# Shaping a minibinder against ribosomal protein uL29

A phenylalanine juts from a helix of the large ribosomal subunit protein uL29 of Salinispora tropica, with a lysine one turn away and an arginine one turn beyond. This helical face is the target site for a 67-residue minibinder.

Target sequence: MAAGVKAAELRELSEEELVTKLREAKAELFNLRVQAATGQLDNNRRLQVIRREIARIYTIMRERELGLSAAPTEVTAG

Starting binder: MMTKIEKAEKLFDKDWDEYMKITEKRIKEAKKSGNEDDLKEVIKMLQKQWQKFLDFITEKLKKYLSQ

The two are predicted to dock like this:
Amino acid sequence: MAAGVKAAELRELSEEELVTKLREAKAELFNLRVQAATGQLDNNRRLQVIRREIARIYTIMRERELGLSAAPTEVTAG
Amino acid sequence: MMTKIEKAEKLFDKDWDEYMKITEKRIKEAKKSGNEDDLKEVIKMLQKQWQKFLDFITEKLKKYLSQ
Repeated sequence: MAAGVKAAELRELSEEELVTKLREAKAELFNLRVQAATGQLDNNRRLQVIRREIARIYTIMRERELGLSAAPTEVTAG
Repeated sequence: MMTKIEKAEKLFDKDWDEYMKITEKRIKEAKKSGNEDDLKEVIKMLQKQWQKFLDFITEKLKKYLSQ
């Protein structure tokens, strides 16, 4: 059900939005891991989707830090 | 050579893995006791501690990206 955010959509986010997405993804990952531990998780697919999203967010952040990709033009204001 | 973001990622993911091992162990122990209130309280406390950690990492990452 929950679709992961695609890499192209993540690359459009401002720096602040990207950090917010990371926080939300890590919070969701924690909740899913707890659900798995209690036996309430029906579908491991969301775990994999969220893990991939987190990895992509970190990759984009590292690329921007190194100057390998530019932040969106609106991002530099905000 | 690792960037600031890369160092933060590795440190927090290592701490996250350790925290999740402890979390899973404590949840399993609470389930074995059969006390539903203990289980819910443990989860609530672990979630609250995790939220504080998330706030800390996201504030550092914001600073790194805005420099």

Every structure and binding outcome here comes from computation, not experiment. All mutations are in the binder, and each variant is built on and compared with the reference, the best design up to that point.

## Around the target's Lys26 and Phe30

The Trp16 to Thr variant is predicted to bind more strongly than the starting design. The tryptophan lies against the target's Phe30, whereas threonine hydrogen bonds to its Lys26, and binder Met20 gains contact with target Leu29. A small hydroxyl side chain seems to suit the nearby lysine better than a bulky ring. This variant becomes the reference.

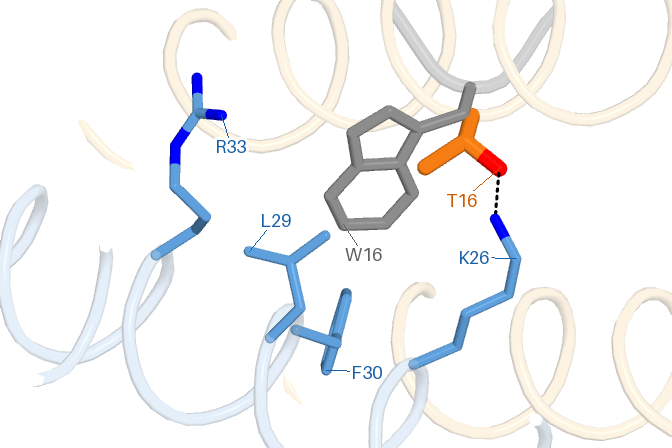
Trp16 to Thr near target Lys26, Leu29, Phe30 and Arg33, with the old side chain gray, the new one orange and target residues blue. Each close-up shows one of several predicted models, with close polar atoms joined by dashes; a bond that most other predictions lack is treated as absent in the text.

Relative to the reference, Asp13 to Glu is predicted to strengthen the association. Both acids form a salt bridge with target Lys26, but glutamate also rests against target Tyr58 and hydrogen bonds to it. The extra methylene probably lets one side chain reach both partners. Glu13 is carried forward.

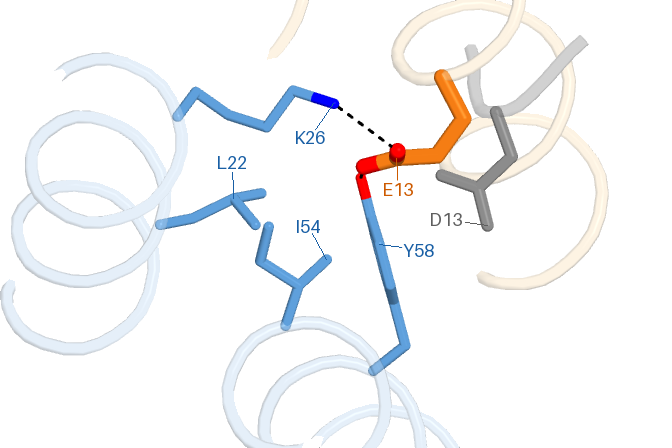
Asp13 to Glu beside target Leu22, Lys26, Ile54 and Tyr58.

Introducing Glu13 to Ala lowers the predicted affinity sharply. Alanine has neither the charge nor the reach for the target's Lys26 and Tyr58, and makes no lasting contact. Binder Phe12 and Thr16 also lose packing, suggesting that the glutamate helps seat this stretch of helix. Glu13 stays.

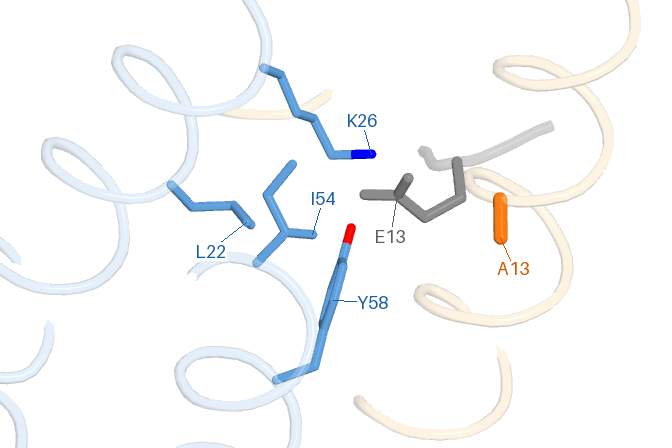
Glu13 to Ala beside target Leu22, Lys26, Ile54 and Tyr58.

## Hydrophobic contacts along the two binder helices

The variant combining Ile27 to Arg with Leu61 to Trp is expected to bind far more weakly than the reference. Ile27 covers the target's Val34 and Ala37, while Leu61 only grazes its Val19 and Leu22. The variant yields no reliable bound structure, so neither a charge on a nonpolar patch nor added bulk can be singled out as the cause. Both are dropped.

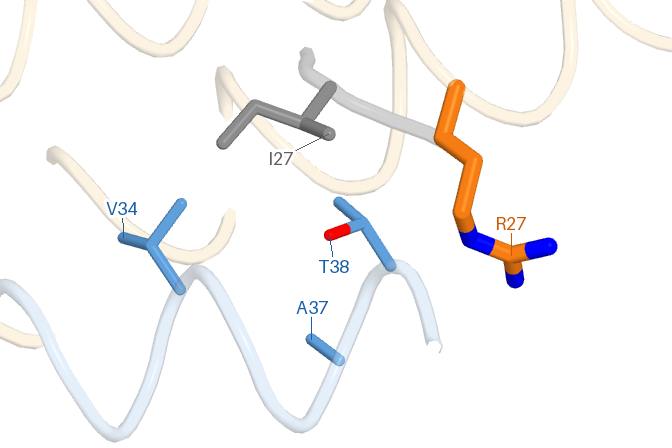
Ile27 to Arg with target Val34, Ala37 and Thr38.

Relative to the reference, Phe12 to Trp leaves the modelled association about the same. Phenylalanine sits against target Leu22 and Lys26, while tryptophan just brushes Lys26 and Tyr58. New contacts elsewhere, including binder Leu46 on target Phe30, may compensate. Phe12 is retained.

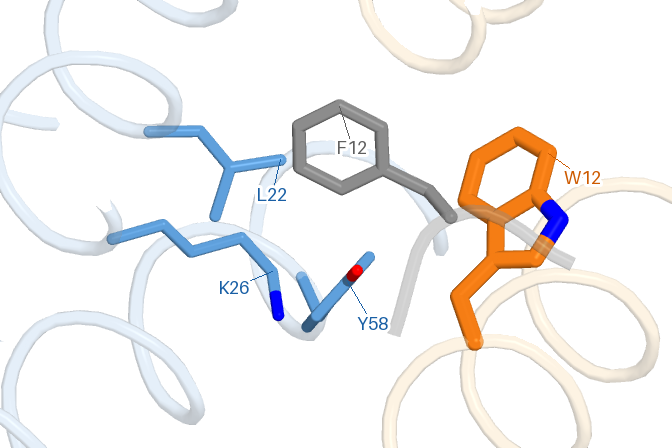
Phe12 to Trp with target Leu22, Lys26 and Tyr58.

Introducing Glu13 to Trp together with Met20 to Tyr greatly lowers the expected affinity. Trp13 leans on target Leu22 and Lys26 but gives up the salt bridge and the hydrogen bond to Tyr58. Tyr20 preserves methionine's contacts with target Leu29, Phe30 and Arg33, and adds a hydrogen bond to the Lys26 backbone. Losing the glutamate is a plausible cause, given the alanine result, though the two effects are not separated. Neither is kept.

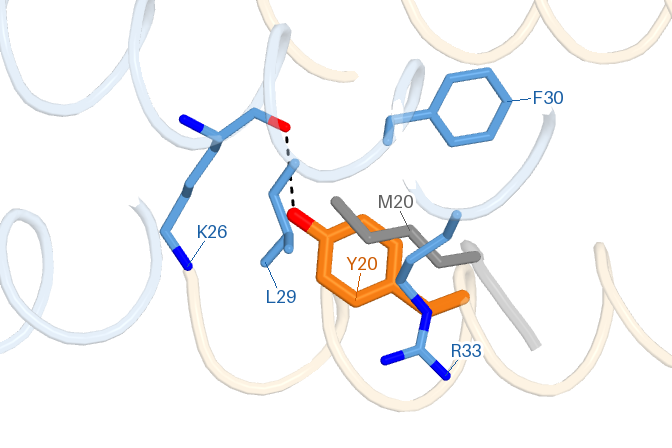
Met20 to Tyr with target Lys26, Leu29, Phe30 and Arg33.

## The binder's termini and the target's last helix

The Leu65 to Arg variant is predicted to bind on par with the reference. Either side chain, near the binder's C-terminus, lies against target Glu15. Arginine forms no salt bridge there despite the opposite charge, and Leu65 remains.

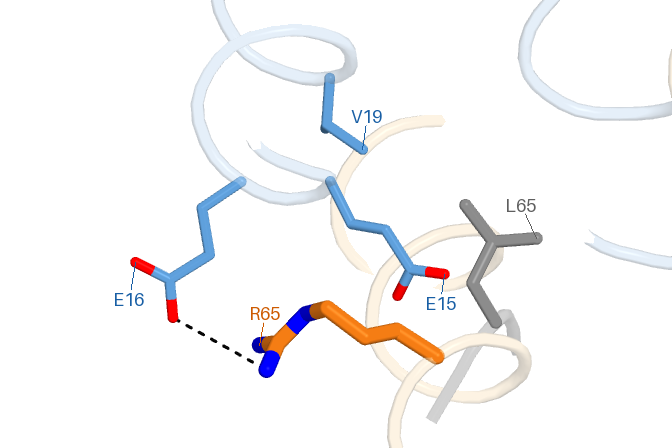
Leu65 to Arg near target Glu15, Glu16 and Val19.

Relative to the reference, Thr3 to Asn is not expected to alter the association appreciably. In the binder's N-terminal loop, threonine hydrogen bonds to target Glu65, while asparagine only skims target Arg62 and Leu66. Backbone hydrogen bonds from binder Lys4 and Ile5 to Glu65 also disappear, so these terminal bonds seem to contribute little. Thr3 stays.

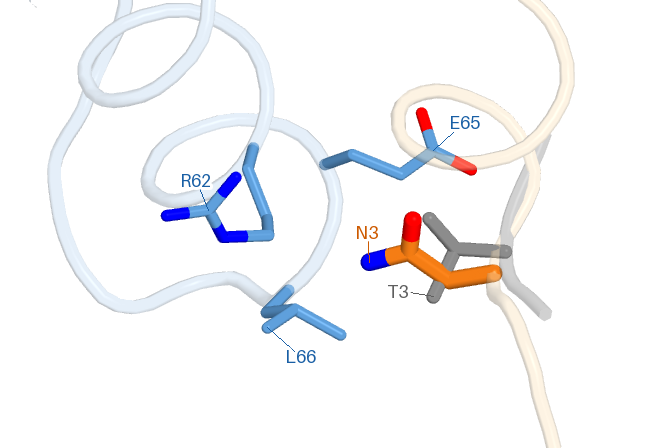
Thr3 to Asn near target Arg62, Glu65 and Leu66.

Introducing Glu9 to Ile along with Asp38 to Glu raises the predicted affinity. Glu9 touches target Tyr58 and pairs with Arg62. Isoleucine packs against Tyr58, Met61 and Arg62, while binder Glu6 takes over the salt bridge and Phe12 gains contact with Tyr58. Position 38 makes no lasting target contact with either acid, so better nonpolar packing at position 9 is the likelier explanation, although it is not tested alone. Both mutations enter the reference.

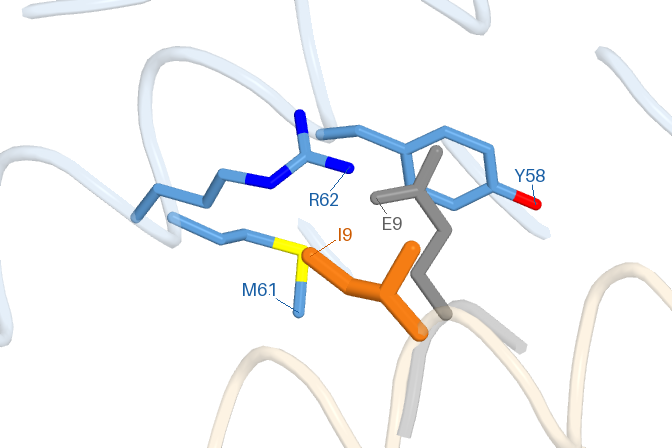
Glu9 to Ile against target Tyr58, Met61 and Arg62.

The variant with Ile5 to Leu and Trp50 to Phe is expected to bind more weakly than the reference. Leu5 still touches target Met61 and Glu65, but loses Arg62 and the backbone hydrogen bond to Glu65. Tryptophan spans target Lys26, Ala27 and Phe30, whereas the smaller phenylalanine reaches only Phe30. Either loss could be responsible, and both mutations are discarded.

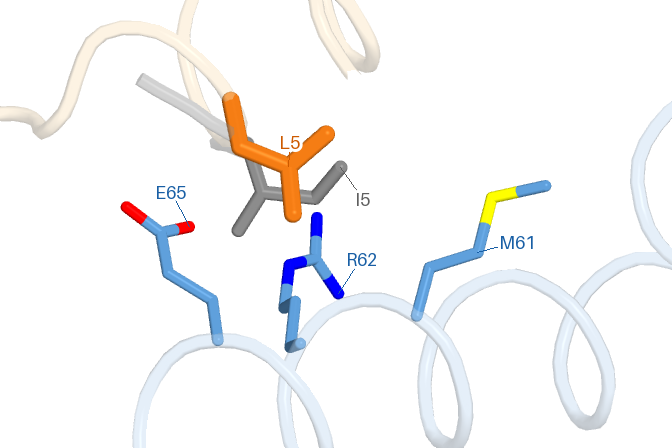
Ile5 to Leu against target Met61, Arg62 and Glu65.

## The target helix from Arg23 to Thr38

Relative to the reference, Lys31 to Arg makes little difference to the computed association. Lysine rests on target Thr38 and hydrogen bonds to its backbone, and arginine adds a bond to the Ala37 backbone. Either positive side chain appears adequate for the carbonyls at this helix end. Lys31 is retained.

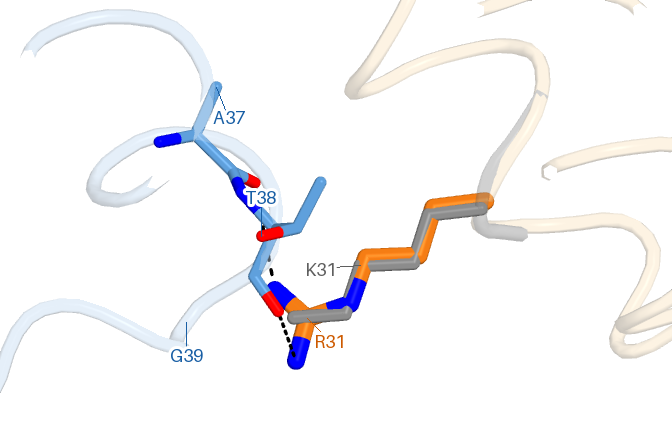
Lys31 to Arg near target Ala37, Thr38 and Gly39.

Introducing Met20 to Phe lowers the predicted affinity. Methionine now touches target Lys26, Leu29, Phe30 and Arg33, and phenylalanine keeps all but Lys26. Binder Glu24 also stops packing against Arg33. A flexible chain probably fits among these residues better than a rigid ring, consistent with the earlier variant containing Tyr20. Met20 stays.

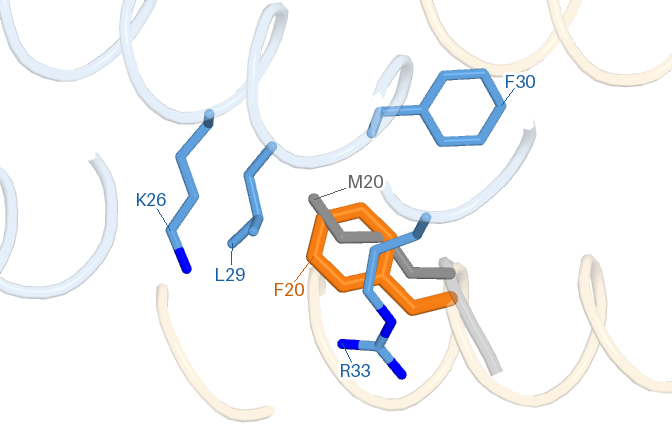
Met20 to Phe among target Lys26, Leu29, Phe30 and Arg33.

The Leu54 to Phe variant is predicted to bind much more weakly than the reference. Leucine, on the binder's second helix, fits against target Arg23 and Ala27. The ring trades Ala27 for Lys26, and binder Trp50 loses its own contact with that lysine. The space over the small alanine seems shaped for leucine, which is kept.

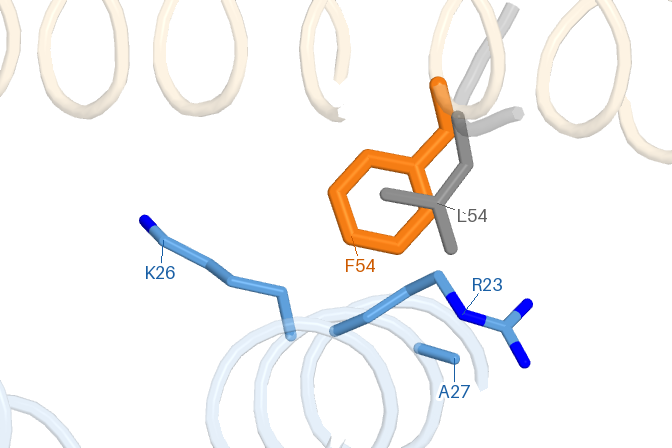
Leu54 to Phe against target Arg23, Lys26 and Ala27.

Relative to the reference, Gln47 to Lys leaves the expected association essentially unchanged. Glutamine is only at the edge of target Phe30, and lysine is similarly marginal to Phe30 and Val34. Neither engages much surface, and Gln47 remains.

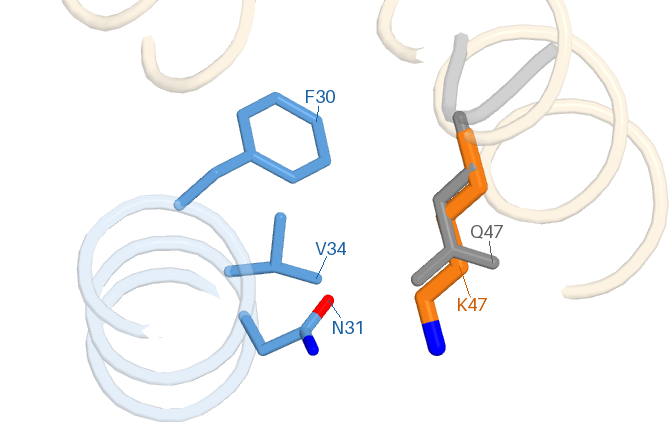
Gln47 to Lys near target Phe30, Asn31 and Val34.

## Beside the target's Lys26, Ala27 and Tyr58

Introducing Glu13 to Gln reduces the modelled affinity. Glutamine still lies against target Tyr58, but loses the hydrogen bond to it and the salt bridge to Lys26. Binder Asp17 switches from target Arg33 to Lys26. Since the two side chains are nearly the same size, the charge itself appears to matter. Glu13 stays.

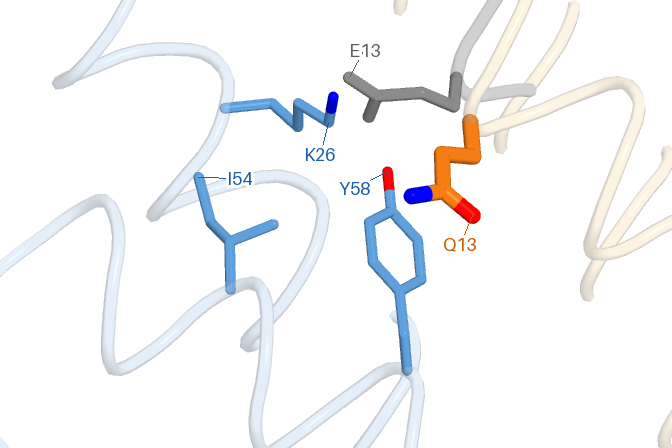
Glu13 to Gln beside target Lys26, Ile54 and Tyr58.

The variant pairing Leu54 to Met with Leu65 to Lys is expected to bind less strongly than the reference. Met54 keeps target Arg23 but, like phenylalanine, loses Ala27. Lys65 replaces a glancing contact with a salt bridge to target Glu15, and binder Lys62 gains one with target Glu16. Because position 65 tolerates arginine, position 54 is the more likely cause, though this is not isolated. Neither is adopted.

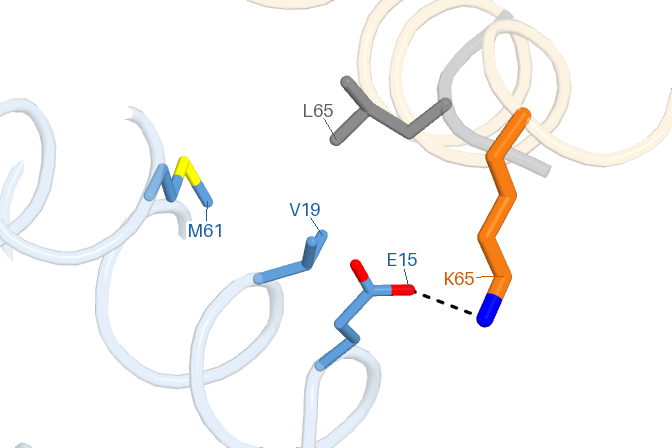
Leu65 to Lys near target Glu15, Val19 and Met61.

Relative to the reference, Phe12 to Leu is predicted to weaken the association substantially. Leucine retains target Lys26 and Tyr58 but loses Leu22, and binder Asp17 and Glu24 lose contacts with target Arg33. Tryptophan also misses Leu22 without a penalty, so that contact alone does not explain the result. An aromatic ring may be what counts, and Phe12 is kept.

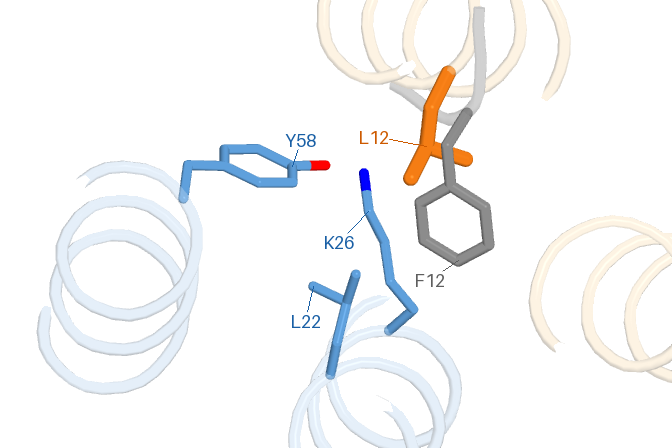
Phe12 to Leu with target Leu22, Lys26 and Tyr58.

Introducing Ile9 to Tyr lowers the expected affinity by a large margin. Tyrosine touches only target Tyr58, giving up Met61 and Arg62, and binder Phe12 loses Tyr58. Like the original glutamate, it misses Met61, suggesting that a compact, branched side chain best fills this spot. Ile9 stays.

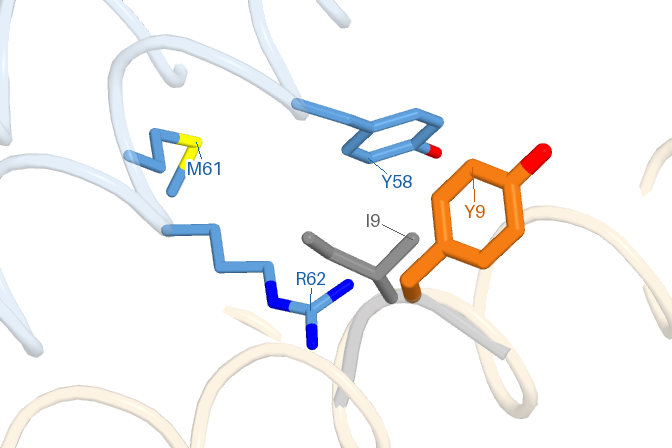
Ile9 to Tyr against target Tyr58, Met61 and Arg62.

## What the target wants from a binder

The best design carries Glu9 to Ile, Asp13 to Glu, Trp16 to Thr and Asp38 to Glu. Its interface is confidently modelled, and it is predicted to bind far better than the starting design.

Final binder: MMTKIEKAIKLFEKDTDEYMKITEKRIKEAKKSGNEDELKEVIKMLQKQWQKFLDFITEKLKKYLSQ

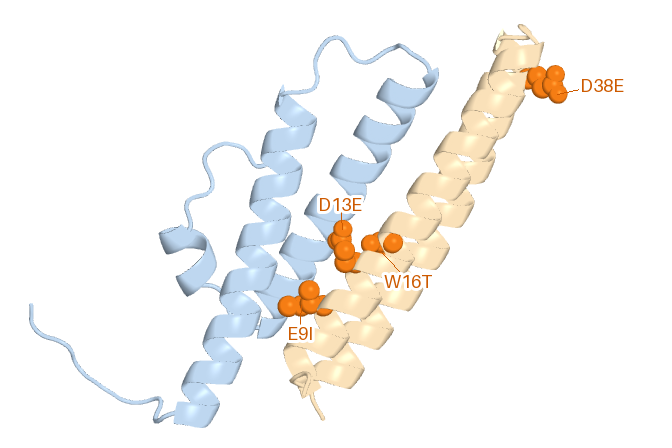
The final complex, with the target pale blue, the binder pale orange and side chains that differ from the start as orange spheres.

The predictions favor a binder that surrounds the target's Lys26 with suitable partners: glutamate at position 13, which also reaches target Tyr58, and a small hydrogen-bonding threonine at 16. They favor closely fitted nonpolar side chains alongside, with isoleucine at 9 on the target's Tyr58, Met61 and Arg62, an aromatic ring at 12, flexible methionine at 20 beside target Phe30, and leucine at 54 over target Ala27. Binder Ile5, Ile27 and Trp50 also look worth preserving, although each is changed only as part of a pair.

The predictions disfavor removing the charge at binder position 13, placing rings at 9, 20 or 54, and replacing the ring at 12 with leucine. Positions 3, 31, 47 and 65 tolerate the polar substitutions tried, with no predicted gain in binding.